The binder covers a patch of bacterial ferrous iron transport protein A where helices lie beside beta strands. The helices offer a phenylalanine and several leucines bordered by acidic side chains, while a strand offers backbone groups for hydrogen bonding.

The target sequence is: MRNLTHGKLNTEYIIKAVETNDKELKEFLFTLGCYEGETVTIISILAENYVIAVKDARYSIDKDLAEVISI

The starting binder, a nanobody of 115 residues, is: QVQLQESGGGLVQPGGSLRLSCAASGSGGPPPRMGWYRQPPGKQREWVATILIKGYTAYADSVKGRFAISRDNAKNTVYLQMNDLKPEDTAVYYCNAKDGNVDSWGQGTQVTVSS

A model of the two together, with the target as the first chain:
Amino acid sequence: MRNLTHGKLNTEYIIKAVETNDKELKEFLFTLGCYEGETVTIISILAENYVIAVKDARYSIDKDLAEVISI
Amino acid sequence: QVQLQESGGGLVQPGGSLRLSCAASGSGGPPPRMGWYRQPPGKQREWVATILIKGYTAYADSVKGRFAISRDNAKNTVYLQMNDLKPEDTAVYYCNAKDGNVDSWGQGTQVTVSS
Repeated sequence: MRNLTHGKLNTEYIIKAVETNDKELKEFLFTLGCYEGETVTIISILAENYVIAVKDARYSIDKDLAEVISI
Repeated sequence: QVQLQESGGGLVQPGGSLRLSCAASGSGGPPPRMGWYRQPPGKQREWVATILIKGYTAYADSVKGRFAISRDNAKNTVYLQMNDLKPEDTAVYYCNAKDGNVDSWGQGTQVTVSS
């Protein structure tokens, strides 16, 4: 199974799952639009932070957050 | 319910750095979610960065690579290291803590970036 950190730049992926039992983490990612069925694109990587585009907005998330997003 | 106290704001030249601190008190432990928001002059409050109790971080695109959020759970304190400051970063910066449905806000600290 691969997660967002295995993705290619500027390639659109569909989120298969958010792989965590941490309710707070799941709720936070949901507020960004990061949930099953939604599309995500990696725009750039800066010092192990992933700039992502989700629902026409851009966020910089750390590697540990990116690792819980299954693609 | 949780009292938040910001510090570290001030006047700085473009390209300079500031470190904001936010101490949380009045809770039984470190809040699950802490973060920073800012309100530029004449504009609505906007999200800057979030850090979760386990150390996960996320940033608004406008501050990526320049700002770093961190926390010290033993001190119940969150920090915002702001580097390469620009006039556009001028705002009142607010600390936020979220525990379930309860949001707590600090009084804000002014950051002014001007030559």

All structures and binding outcomes here are computed rather than measured. Residues are numbered sequentially along each chain, not by an antibody scheme.

At the start, the binder's CDR2 region supplies much of the interface. Its Thr50, Leu52 and Ala58 gather around target Phe28, while its Thr57 and Tyr59 pair their backbones with target Asp62 and Ser60. From CDR1, Arg33 forms a salt bridge with target Glu24. Each mutant is built on and compared with the baseline, the best design so far.

## Mutant 1: T57Y

For T57Y, the predicted direction of binding is downward. Binder Thr57 hydrogen-bonds to target Asp62 through both backbone and side chain. Tyrosine carries its hydroxyl much farther out and may lose the side-chain bond, but the mutant has no reliable pose to confirm this. The starting design remains the baseline.

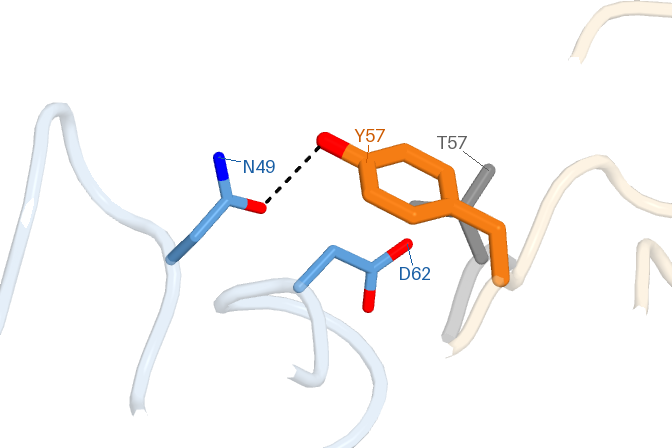
T57Y near target Asn49 and Asp62, with the old side chain in gray, the new one in orange and target residues in blue. These views use one predicted model apiece and draw its polar contacts as dashes; a bond that most other predictions lack is treated as absent in the text.

## Mutant 2: Y56F+T57E

For Y56F+T57E, we would expect binding to be far weaker than the baseline's. Binder Tyr56 rests against target Leu25, Asp64 and Leu65, and phenylalanine keeps its ring without the hydroxyl. Glutamate at binder position 57 brings a negative charge toward target Asp62. Repulsion is plausible, although the pose is uncertain and the two swaps cannot be separated.

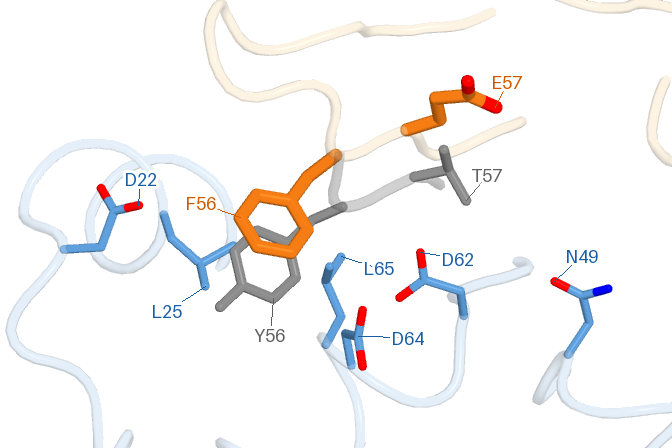
Y56F+T57E with target Asp22, Leu25, Asn49, Asp62, Asp64 and Leu65.

## Mutant 3: P32L+Y56F+T57S

Compared with the baseline, P32L+Y56F+T57S is judged much worse in predicted binding. Binder Pro32 touches target Glu24, and replacing it may loosen CDR1. Serine at binder position 57 keeps a hydroxyl for target Asp62 but favors a strand conformation less than threonine does. With Y56F also present and no trustworthy pose, the cause stays open.

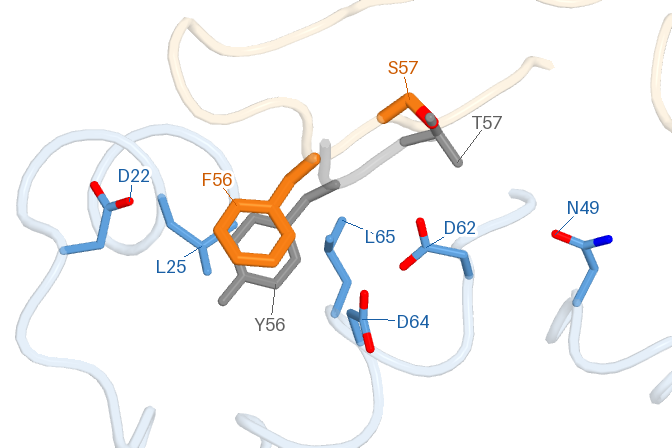
The Y56F and T57S swaps near target Leu25, Asp62, Asp64 and Leu65.

## Mutant 4: R33Y+L52I+G55R+Y59A

Next to the baseline, R33Y+L52I+G55R+Y59A is predicted to bind far worse. The swaps remove the charge that pairs with target Glu24, reshape a side chain lying on target Leu25 and Phe28, add bulk near target Asp62 and take a ring away from target Ser60. Any of these could matter, and no dependable structure distinguishes among them.

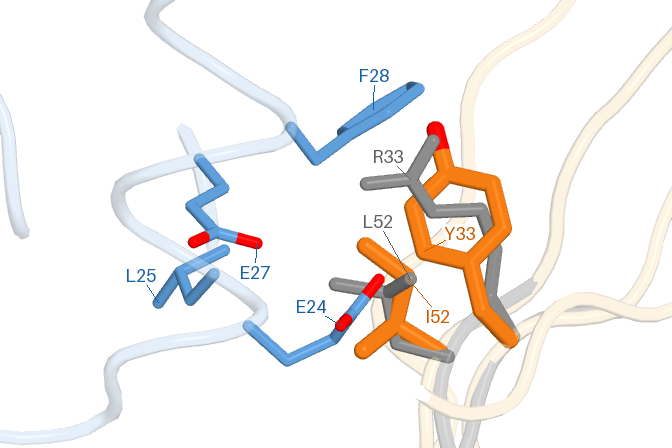
R33Y and L52I, laid onto the baseline's pose, with target Glu24, Leu25, Glu27 and Phe28.

## Mutant 5: R33N+G55R+Y59E

R33N+G55R+Y59E is predicted to strongly disfavor complex formation. Short, neutral asparagine cannot reproduce the salt bridge from binder Arg33 to target Glu24, and probably covers less of target Phe28. Binder positions 55 and 59 change too, however, and the mutant cannot be placed with confidence. The starting design is still the baseline.

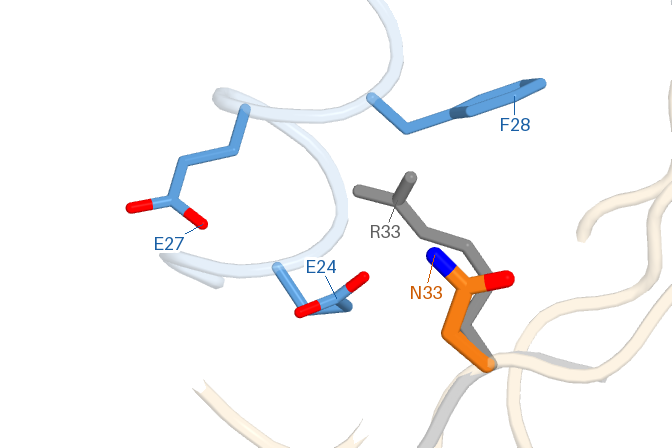
R33N, laid onto the baseline's pose, with target Glu24, Glu27 and Phe28.

## Mutant 6: L52F+Y56S+T57Y

With L52F+Y56S+T57Y, predicted binding moves upward. Binder Phe52 keeps leucine's contacts with target Leu25 and Phe28 and also reaches Glu24 and Leu65. The smaller binder Ser56 touches only target Leu65. Binder Tyr57 gives up threonine's side-chain bond to target Asp62 but preserves the backbone bonds, lies against that residue and target Asn49, and hydrogen-bonds to the latter.

Elsewhere, binder Trp47 meets target Phe28, binder Lys64 meets target Ser60, and the backbone of binder Gly100 bonds to target Glu24. The salt bridge from binder Lys54 to target Asp22 is lost.

Since T57Y alone is unfavorable, its effect may depend on its neighbors. Perhaps shrinking position 56 lets the new rings settle. All three swaps enter the baseline.

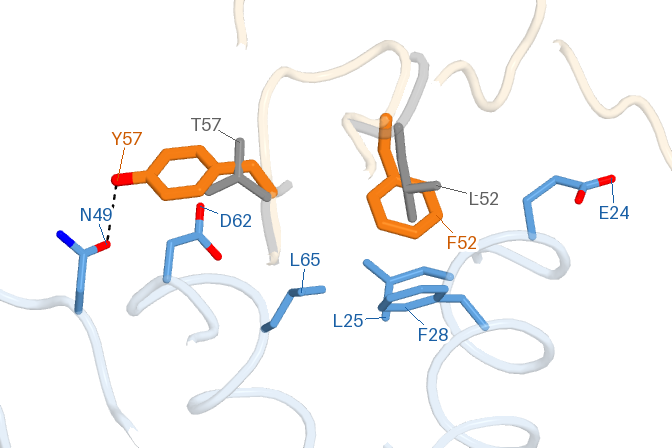
L52F and T57Y with target Glu24, Leu25, Phe28, Asn49, Asp62 and Leu65.

## Mutant 7: F52Y

For F52Y, we would expect much weaker binding than the new baseline's. Binder Phe52 sits among target Glu24, Leu25, Phe28 and Leu65, and tyrosine adds only a hydroxyl. No reliable pose emerges, but a reasonable inference is that this largely nonpolar site lacks the room or a suitable partner for that group.

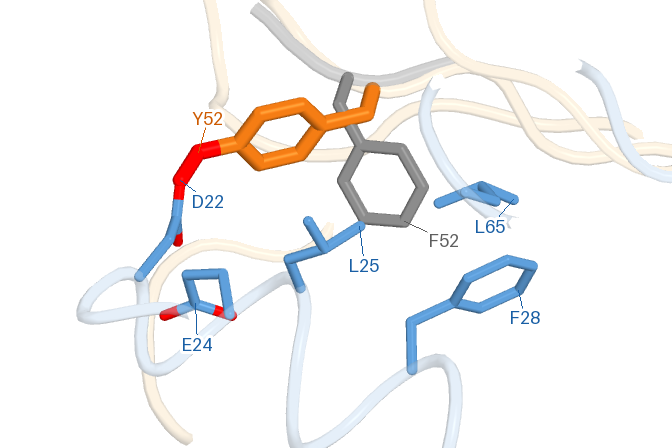
F52Y with target Asp22, Glu24, Leu25, Phe28 and Leu65.

## Mutant 8: F52L+G100W

Set against the baseline, F52L+G100W is judged far worse in computed binding. Leucine probably surrenders the ring's reach to target Glu24 and Leu65. In CDR3, tryptophan may disturb the backbone bond from binder Gly100 to target Glu24. The binding geometry is unresolved, so neither swap takes sole blame.

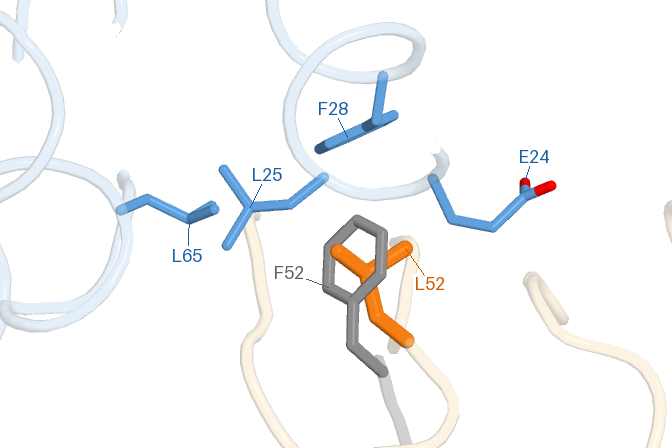
F52L with target Glu24, Leu25, Phe28 and Leu65.

## Mutant 9: I53L

Next to the baseline, I53L is predicted to bind about equally well. Neither isoleucine nor leucine at binder position 53 makes a persistent contact with the target, which fits a neutral exchange of similar side chains. The baseline keeps Ile53.

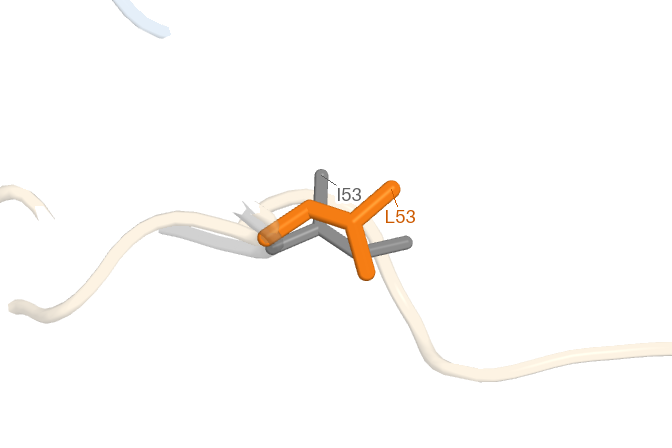
I53L, with no target residue near enough to be drawn.

## Mutant 10: F52Y+G55A

F52Y+G55A is expected to disfavor complex formation by a wide margin. Binder Gly55 only grazes target Asp62, while binder Phe52 lies within the nonpolar patch. The mutant yields no convincing pose, and because F52Y alone already causes a large predicted loss, it reveals little about alanine at position 55.

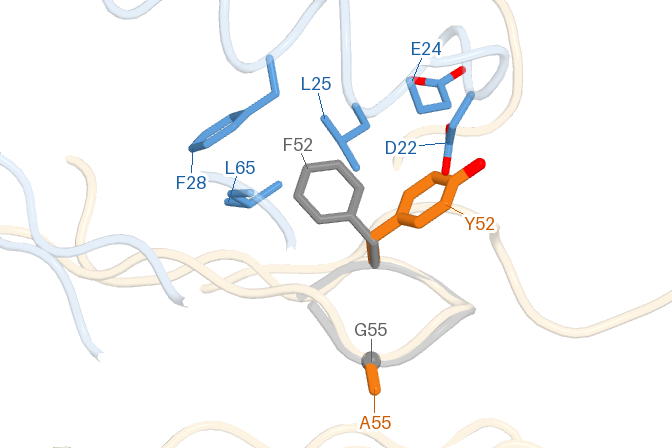
F52Y+G55A, laid onto the baseline's pose, near target Glu24, Leu25, Phe28 and Leu65.

## Mutant 11: F52I+D99E

For F52I+D99E, the predicted direction is sharply downward. Isoleucine is hydrophobic, but it branches near the backbone and probably cannot span target Leu25, Phe28 and Leu65 as the ring does. Binder Asp99 lies near the similarly charged target Glu24, and glutamate retains that charge. Without a secure pose, their shares of the loss are unknown.

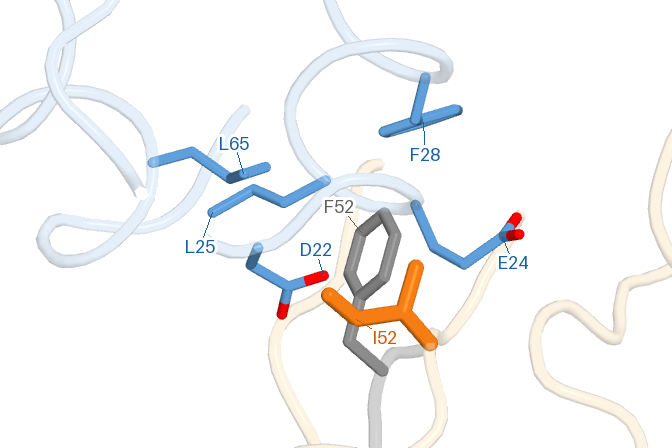
F52I with target Asp22, Glu24, Leu25, Phe28 and Leu65.

## Mutant 12: Y59F

For Y59F, we would expect stronger binding than the baseline's. Binder Phe59 retains the backbone hydrogen bond with target Ser60, although it and binder Lys64 no longer pack against that serine. These contacts do not explain the gain, but they suggest that the hydroxyl is dispensable. Phe59 joins the baseline.

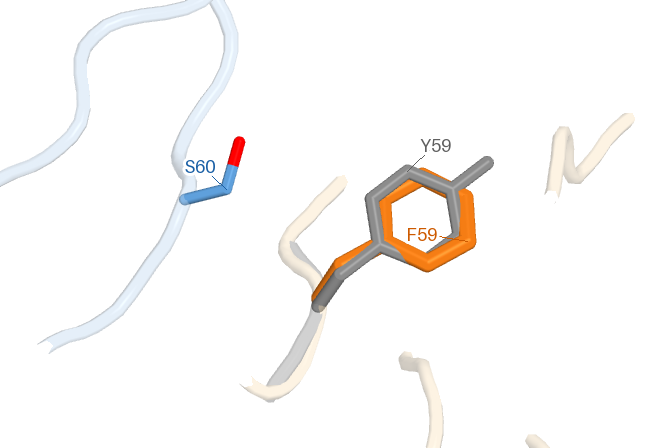
Y59F beside target Ser60.

## Mutant 13: G55K+Y57K+F59H

Weighed against the baseline, G55K+Y57K+F59H is judged roughly equivalent in predicted binding. Binder Lys57 loses tyrosine's contacts with target Asn49 but forms a salt bridge with target Asp62, possibly an even trade. Binder Lys55 only brushes that aspartate. The backbone bonds from binder positions 57 and 59 survive, illustrating how strand pairing can accommodate different side chains. The baseline is unchanged.

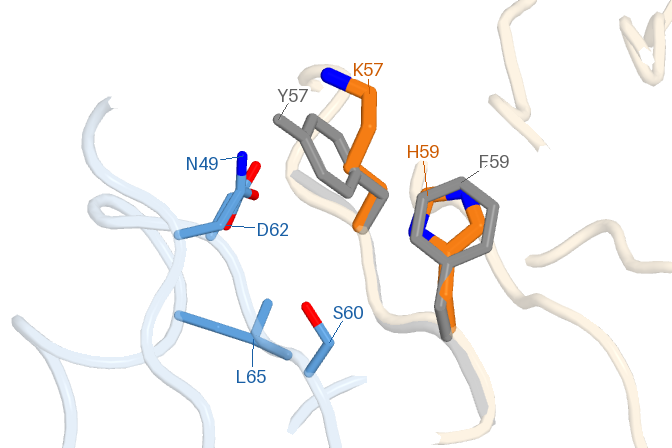
Y57K and F59H with target Asn49, Ser60, Asp62 and Leu65.

## Mutant 14: R33M+A58V

R33M+A58V is predicted to favor complex formation. In this baseline, binder Arg33 lies against target Glu24 and Phe28 without a salt bridge, and uncharged methionine keeps both contacts. Binder Val58 retains alanine's contacts with target Phe28 and Ile61 and adds target Tyr59.

Valine suits a strand and offers more nonpolar surface, so fuller packing may outweigh two lost contacts, binder Phe52 with target Leu65 and binder Gly100 with target Glu24. Neither swap is tested alone, and both are carried forward.

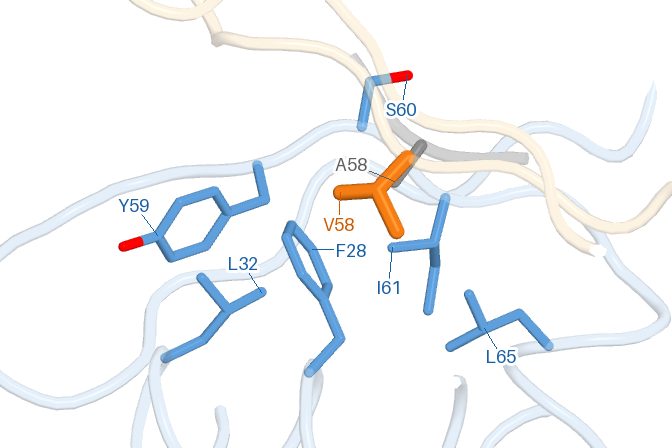
A58V with target Phe28, Leu32, Tyr59, Ser60, Ile61 and Leu65.

## Mutant 15: P31I+M34W+I53L+D99E

With P31I+M34W+I53L+D99E, predicted binding moves upward. Binder positions 31 and 34 make no lasting target contact before or after, and position 53 just skims target Asp22 in both designs. Binder Glu99 no longer shows aspartate's close approach to target Glu24, which may ease repulsion.

Meanwhile, binder Phe52 regains target Leu65, and binder Ser56 reaches target Asp64. The benefit may therefore come indirectly through loop positioning, with no single swap identifiable as its source. All four enter the baseline.

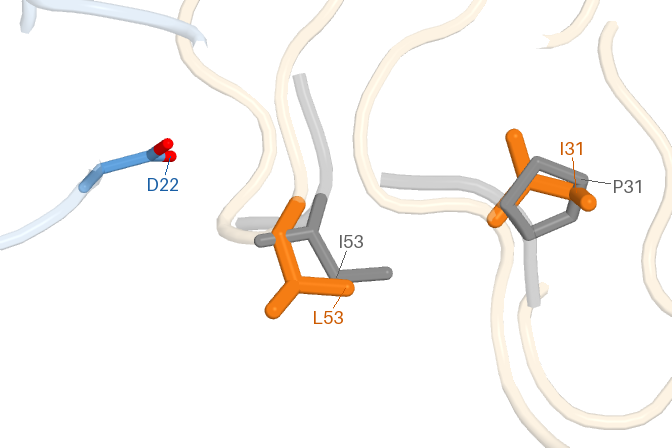
I53L and P31I, shown with target Asp22.

## Mutant 16: M33R+F52L+V58A

For M33R+F52L+V58A, we would expect far weaker binding than the baseline's. All three swaps restore starting residues. Binder Arg33 recovers its salt bridge with target Glu24, but binder Leu52 lacks the contacts with target Glu24 and Leu65, and binder Ala58 no longer reaches target Tyr59. Binder Ser56 also loses target Asp64. The charge pair apparently cannot make up for the thinner packing, and the baseline stands.

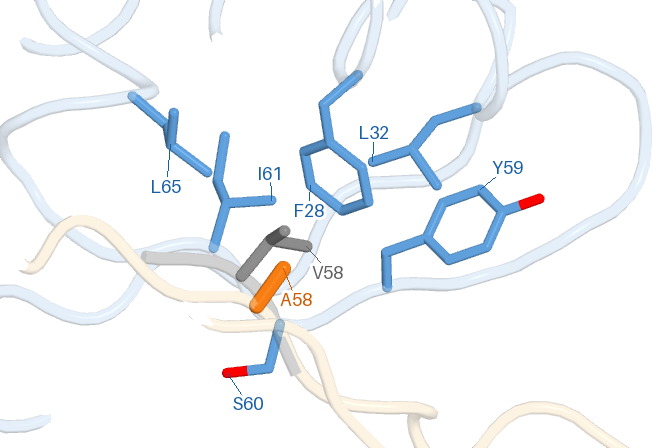
V58A with target Phe28, Leu32, Tyr59, Ser60, Ile61 and Leu65.

## The resulting design

The best design overall is mutant 15, which has a confidently modelled interface and is predicted to bind far better than the start. It carries P31I+R33M+M34W+L52F+I53L+Y56S+T57Y+A58V+Y59F+D99E.

Its sequence is: QVQLQESGGGLVQPGGSLRLSCAASGSGGPIPMWGWYRQPPGKQREWVATIFLKGSYVFADSVKGRFAISRDNAKNTVYLQMNDLKPEDTAVYYCNAKEGNVDSWGQGTQVTVSS

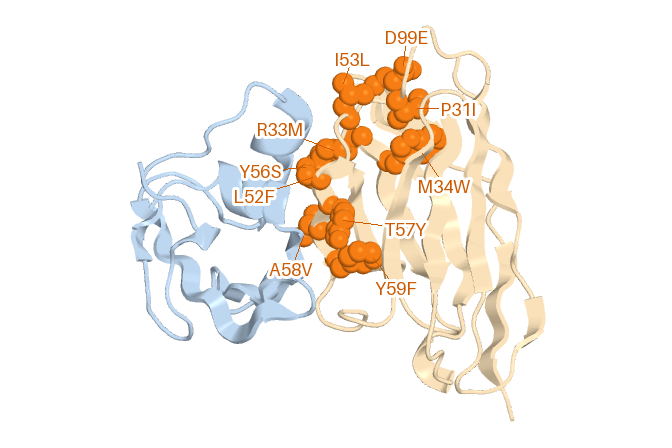
The final complex, with the target in pale blue, the binder in pale orange and side chains that differ from the start as orange spheres.

The predictions favor close, largely nonpolar packing around target Phe28, supplied by binder Met33, Trp47, Thr50, Phe52 and Val58. The clearest preference is for phenylalanine at position 52, where it also reaches target Leu25 and Leu65. Methionine at 33 and valine at 58 are favored as a pair.

The favored designs also keep backbone pairing from binder positions 57 and 59 to target Asp62 and Ser60. Phenylalanine is preferred to tyrosine at 59. Tyrosine at 57 suits target Asn49 when accompanied by binder Phe52 and a small Ser56, and lysine is tolerated there in one combination.

The predictions argue against a hydroxyl on the ring at binder position 52 and against introducing Tyr57 alone. Less certainly, since the evidence comes from combined swaps, they discourage smaller aliphatic side chains at 52 and acidic side chains close to target Asp62 or Glu24.